Researcher: The target is a DUF2087 domain-containing protein from Planctomycetota, possibly just one domain of it: MAAGRDSVQIKRIRNEVLVALRTVYPAAMQADQIMRSLLPLFPTLEFDAFRRDLHYLLEKGYLLRVVSEHEADERLTAWRRRWFRLSVTGMEIADELITDPALSDS

The starting antibody Fv is: VH: QVQLQQSGPELVRPGVSVKISCKGSGYTSTRSSNHWVKQSHAESLEWIGVISFYDRGTNYNQKFKDKATMTVDISSSTAYLELARLTSEDSAIYYCARFTLDYGLNIYWGQGTLVTVSS VL: DIVMTQTPKFLLVSAGDKVTITCKASQSVYMLATWYQQKPGQSPKLLIYYTSNRHTGVPDRFTGSGYGTDFTFTISTVQAEDLAVYFCQQLYRSPYTFGGGTKVEIK

Here is the predicted structure of the unmutated complex.
């Protein structure tokens, strides 16, 4: 359980993804770049757990995947190389987290 | 307003250990990490490592792995750096740098702790 | 380790001059470069994060640009209070290495 992630940790990582992407909005970042922007804060973060956090945020509609028209099959692109940006809803959530950091803990 | 207060200067003999503290205030500690940096002279900054206040996870510069030990007290927002078996090459100013991610990346620095190793 | 090669090492300029400092990374760090100012007798202060984002309260005369391996930091109109050593740092891959610094002095 020490290496496992509890619900509070998961929520904090997910919120920090939104805040990080807010700094480059409306531009996109690769999944690997997003994770590396968090590693100075969360040095033990691993990509498999992080990928599940990105997937969750996609399902919530807070992220949008940016796909090049030259990709033969978007599902074949490795997760580390996939590009993501905030949706408008995601940007609004990120702004709320920035203005009231206490919300990120609940 | 984020503030970092480091412990005072250390004048020590070779071979002993010292433990430097860095206490933070004005932010939520669970959203932060503490980096330690060595400044041997005005144009030499070396990254020692990082420790998370979230889970106490660490990442060390391999150069300092056998020299430095980082710990935190999450409840008091205090980070510690212990330097073992000191030599004159360890004489430097040691900074804590507290990383937070609010409105983008924020990096706050302590005032530095001078460590002087003399025989 | 990623080497950050910072140039020039020293600049002597007049107030009002433009100052340009570069850092070259030995491999791509994407946009994960930062810039600090360290005034005499003080600790470093964050100026620019992630290549081009000014930290809160940093004057507009400080700008950054670049991507990948080549990064540029500029003071558009240098002021007497800008006398300092400036450092870059990459935050892409540990160890998070610094450039060798640039000492800026004002005539």

Where do they meet?

Modeller: On a largely helical face. The heavy chain covers target Q9, R12, E16 and the stretch from P40 to T44, while the light chain covers M29, Q33, R36 and S37. Numbering is sequential along each chain, and residues without a heavy or light label are the target's. All structures and binding outcomes here are computational estimates, and none has been measured. Each design is compared with the reference, the best so far.

Researcher: What does heavy S33->V / heavy Y54->S / light Y30->Q / light R93->V do?

Modeller: It is predicted to diminish binding sharply. No reliable pose emerges, so explanations are tentative. Valine cannot replace heavy S33's hydroxyl, which likely supplies its hydrogen bond to the P40 backbone, and serine lacks the ring that heavy Y54 lays against Q9, R12 and F42.

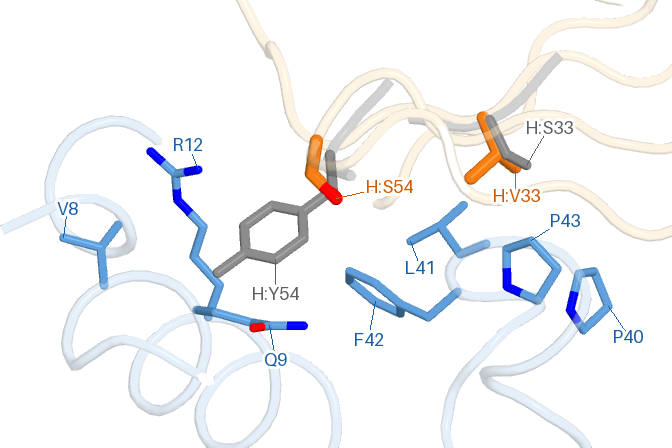
Heavy Y54->S / heavy S33->V on the reference pose near Q9, R12 and P40, with old side chains gray, new ones orange and target residues blue. Dashes in these pictures mark polar contacts in a single prediction; only those that persist from model to model count as bonds in the text.

Researcher: And heavy N59->V / heavy Y103->W / light Y50->T / light Y96->G?

Modeller: This is also predicted to diminish binding greatly. Its placement is uncertain, but it removes two interface rings: light Y50, which hydrogen-bonds to the S37 backbone, and light Y96, which rests on P40. Either loss could matter, as could the heavy substitutions.

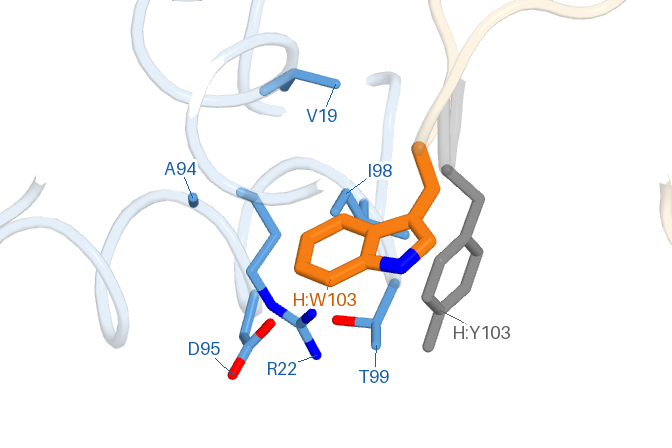
Heavy Y103->W on the reference pose near V19, D95 and I98.

Researcher: What about light Y50->R / light Y96->K?

Modeller: The pair is predicted to diminish binding severely, leaving no dependable pose. Flexible, charged chains are probably poor replacements for rings lying against uncharged S37 and P40.

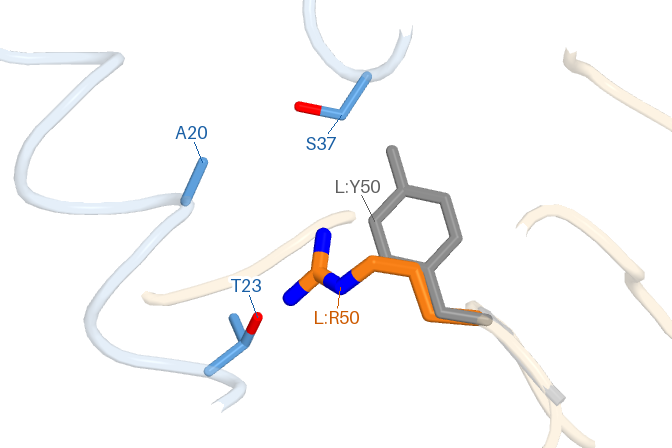
Light Y50->R on the reference pose near A20, T23 and S37.

Researcher: How does heavy Y54->F / heavy Y103->K fare?

Modeller: It is predicted to boost binding and becomes the reference. In CDR-H2, heavy F54 still lies against Q9 but lacks the tyrosine's hydrogen bond. In CDR-H3, heavy K103 gives up I98 and only grazes V19. Heavy R31 also loses its bonds to E16 and S104, so the contacts don't explain the gain.

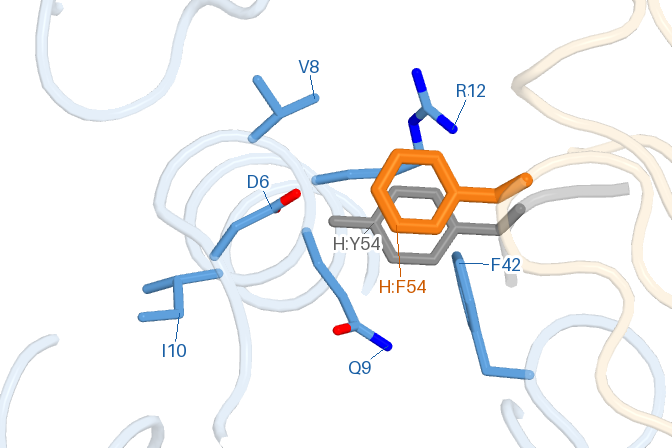
Heavy Y54->F beside Q9, R12 and F42.

Researcher: What happens with heavy D102->S / light N53->K?

Modeller: This is predicted to boost binding, and both substitutions carry forward. Light N53 in CDR-L2 hardly reached T23, whereas the longer lysine lies against it and hydrogen-bonds to its backbone. Light Y50 trades its S37 backbone bond for packing. Heavy 102 has no stable contact either way, though removing a negative charge near E16 might help.

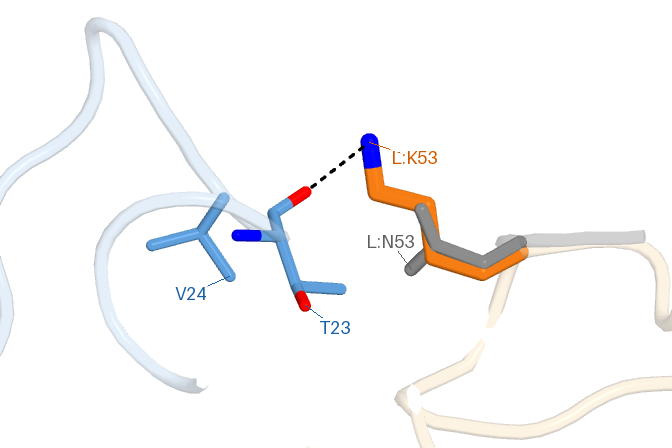
Light N53->K beside T23 and V24.

Researcher: And heavy F54->Y / light Y30->D?

Modeller: Predicted binding is essentially unchanged, so the reference stays. The heavy 54 ring shifts from V8 and Q9 to R12 and F42, and light D30 still touches Q33. Heavy D55 gains a hydrogen bond to Q9 while light Y92 loses one to D32, possibly an even trade.

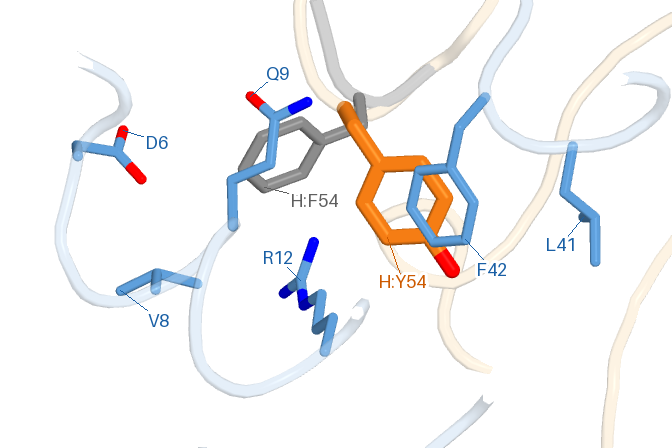
Heavy F54->Y among V8, Q9, R12 and F42.

Researcher: What comes of heavy S33->E / light Y92->R?

Modeller: It is predicted to diminish binding heavily, and the complex has no trustworthy pose. Glutamate may be too large and charged for heavy S33's place beside P40 and L41. Arginine replaces light Y92, which bonds to D32 and lies against R36, and could repel the latter.

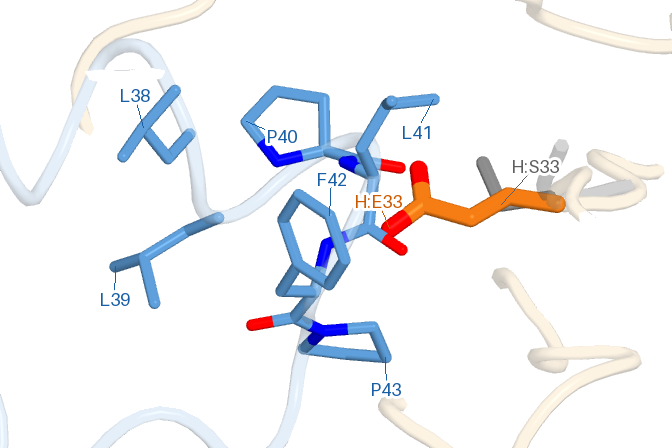
Heavy S33->E on the reference pose near P40 and L41.

Researcher: How about heavy S33->Q / heavy D55->Y / heavy L101->K / light L91->P?

Modeller: Together they are predicted to diminish binding. The antibody docks differently: heavy 33 leaves P40, heavy 55 swaps its T44 hydrogen bond for one to E16, and heavy 101 leaves E16 and L41 for a salt bridge with D95. The light P91 backbone bonds to R22. These new contacts apparently don't repay the loss of the original fit.

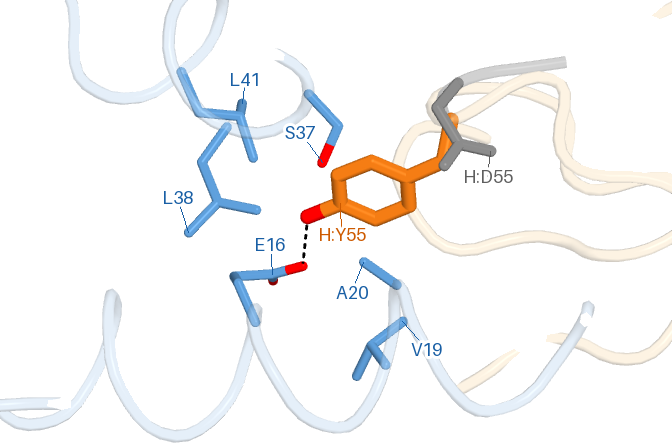
Heavy D55->Y near E16, V19 and A20, with the old binder laid onto the new pose.

Researcher: And light Y30->S / light M31->D?

Modeller: That CDR-L1 pair is predicted to diminish binding. Light S30 only brushes Q33, and light D31 gains a hydrogen bond to Q33 but gives up methionine's packing on M29. Light Y92 also loses its D32 bond. The nonpolar contact may be worth more than the new polar one.

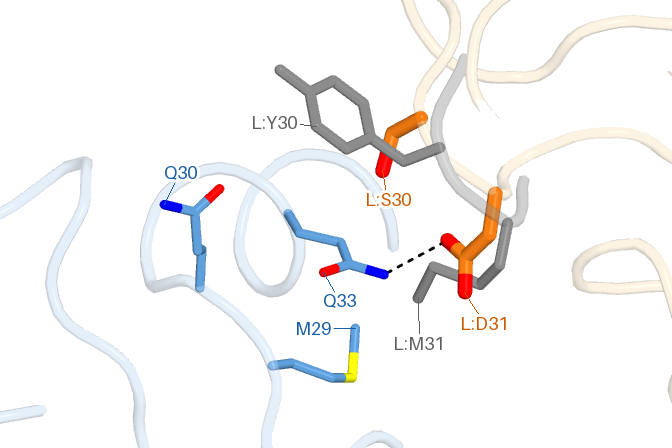
Light Y30->S / light M31->D beside M29 and Q33.

Researcher: What does heavy G57->L / heavy N59->E do?

Modeller: It is predicted to diminish binding steeply, with no credible pose. Both original residues merely skim the target around P43. Leucine may crowd that loop, or CDR-H2 may need glycine's backbone freedom, but the added charge could also be responsible.

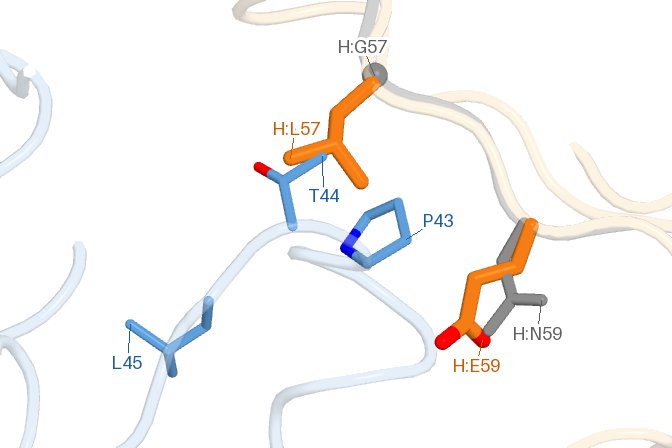
Heavy G57->L / heavy N59->E on the reference pose near P43 and T44.

Researcher: And heavy R31->Q / heavy F54->Q?

Modeller: Predicted binding holds about level, and neither is kept. Heavy Q31 sheds both the like-charge approach to R12 and the D105 salt bridge, and hydrogen-bonds to D6. Heavy Q54 still meets Q9, so a ring seems dispensable there. Light-chain packing shifts, with gains and losses.

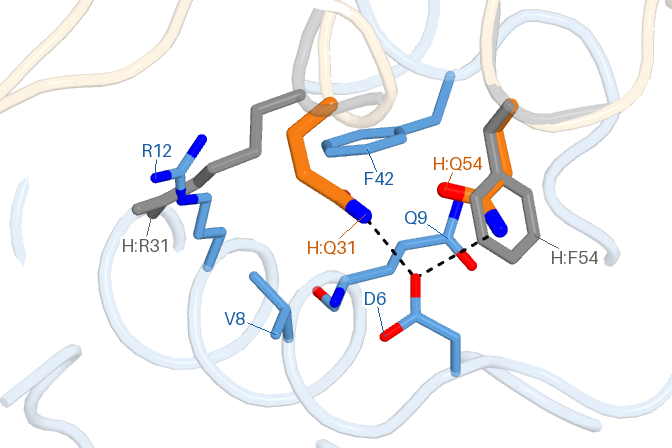
Heavy R31->Q / heavy F54->Q near D6, Q9 and R12, with the old binder laid onto the new pose.

Researcher: What about heavy L101->N / light Y96->K?

Modeller: These are predicted to diminish binding drastically, and no pose is convincing. Heavy L101 covered E16 and L41, and light Y96 covered P40. Polar replacements probably suit the greasy P40 and L41 patch poorly.

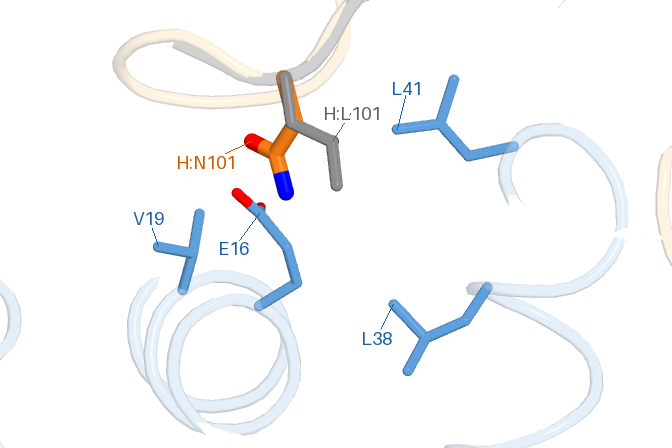
Heavy L101->N on the reference pose near E16 and L41.

Researcher: How does heavy S33->T / heavy F99->K do?

Modeller: It is predicted to diminish binding by a wide margin, without a settled pose. Threonine keeps the hydroxyl, but its methyl may crowd P40. Alternatively, lysine may bury a charge where heavy F99 met that proline.

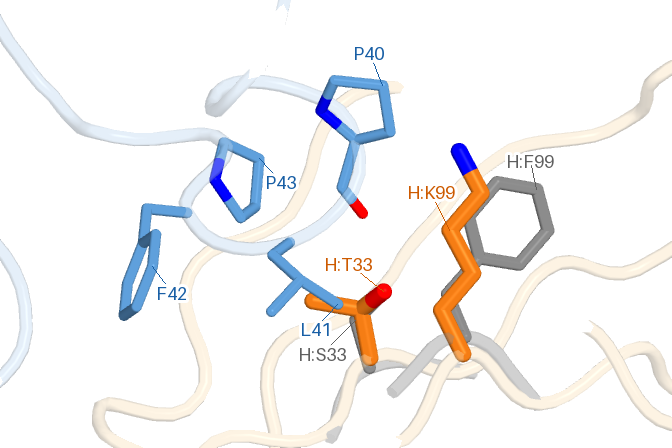
Heavy S33->T / heavy F99->K on the reference pose near P40 and L41.

Researcher: And heavy F99->H / heavy G104->I / light Y30->G / light L91->S?

Modeller: This set is predicted to boost binding and becomes the reference. The new residues touch little: heavy H99 grazes P40 and L41, light G30 grazes Q33, light S91 stays marginal, and heavy I104 has no lasting contact. However, heavy L101 now reaches R12 and F42, and heavy F54 reaches D6, while heavy R31 stops packing on R12. The benefit may come from neighbours seating better.

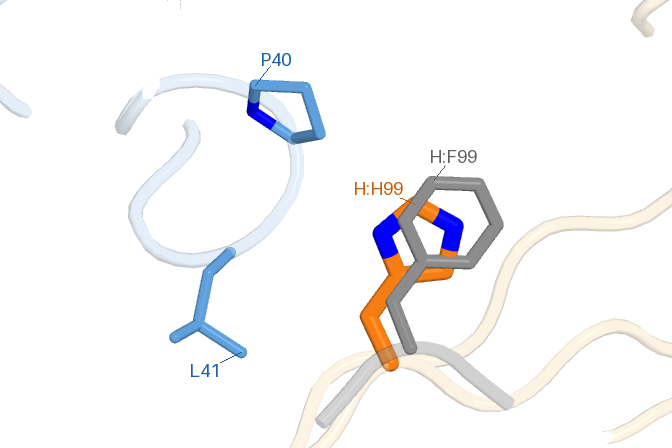
Heavy F99->H beside P40 and L41.

Researcher: What follows from heavy R31->Q / heavy S102->Y?

Modeller: It is predicted to diminish binding. Heavy Q31 lies against R12, but the D105 salt bridge disappears, as does heavy T30's backbone bond to R12. Heavy Y102 finds no steady partner, where serine brushed E16 and V19. Since heavy Q31 was tolerated earlier, the tyrosine or the changed surroundings may be responsible.

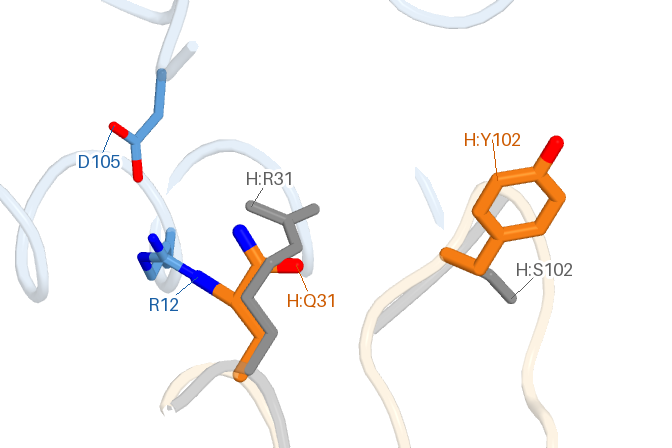
Heavy R31->Q / heavy S102->Y, with R12 and D105.

Researcher: And heavy H99->F / light M31->D?

Modeller: The combination is predicted to diminish binding. Heavy F99 regains P40, but heavy L101 loses R12 and F42 while picking up V19. Light D31 only skims V24, M29 and Q33, where methionine packed on the first two and bonded to the third through its backbone. Both designs with light D31 fall behind, though neither isolates it.

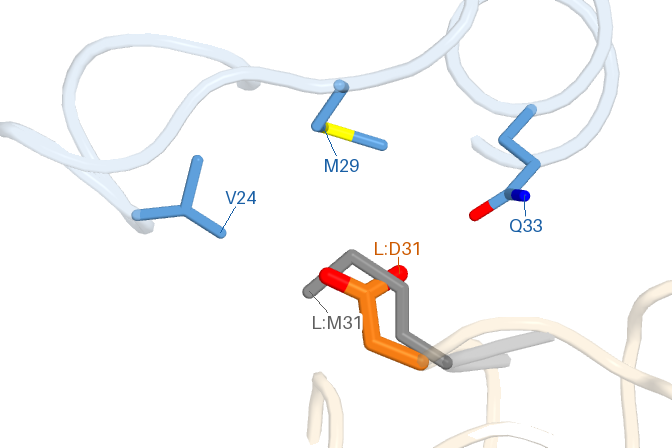
Light M31->D beside V24, M29 and Q33.

Researcher: Which design is best overall?

Modeller: The one carrying heavy Y54->F / heavy F99->H / heavy D102->S / heavy Y103->K / heavy G104->I / light Y30->G / light N53->K / light L91->S. It is predicted to boost binding greatly over the start, with a confidently modelled interface.

Its sequence is: VH: QVQLQQSGPELVRPGVSVKISCKGSGYTSTRSSNHWVKQSHAESLEWIGVISFFDRGTNYNQKFKDKATMTVDISSSTAYLELARLTSEDSAIYYCARHTLSKILNIYWGQGTLVTVSS VL: DIVMTQTPKFLLVSAGDKVTITCKASQSVGMLATWYQQKPGQSPKLLIYYTSKRHTGVPDRFTGSGYGTDFTFTISTVQAEDLAVYFCQQSYRSPYTFGGGTKVEIK

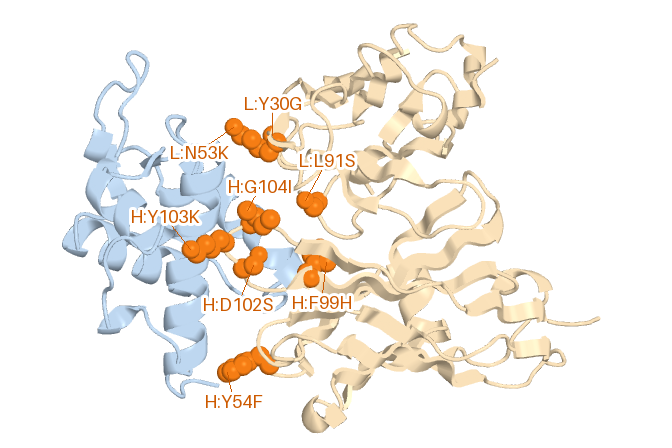
The final complex, with the target pale blue, the binder pale orange and side chains that differ from the start as orange spheres.

Researcher: What does this target want from a binder?

Modeller: The predictions favor a close, uncharged fit around P40 to P43. Small heavy S33 and heavy H35 hydrogen-bond to the P40 backbone, light Y96 supplies a ring, and hydrophobic heavy L101 covers L41 and F42. Along the helices, they favor light M31 against V24 and M29, and tyrosines at light 50 and 92 for S37, D32 and R36.

Long, positive side chains suit the rim, with light K53 at T23, heavy K103 pairing with E96 and heavy R31 with D105. Heavy 54 accepts tyrosine, phenylalanine or glutamine, and light 30 needs no ring.

They disfavor enlarging heavy S33, putting lysine beside P40, aspartate at light 31, and bulk or charge at heavy 57 and 59. Every substitution comes with others, so these preferences remain inferences.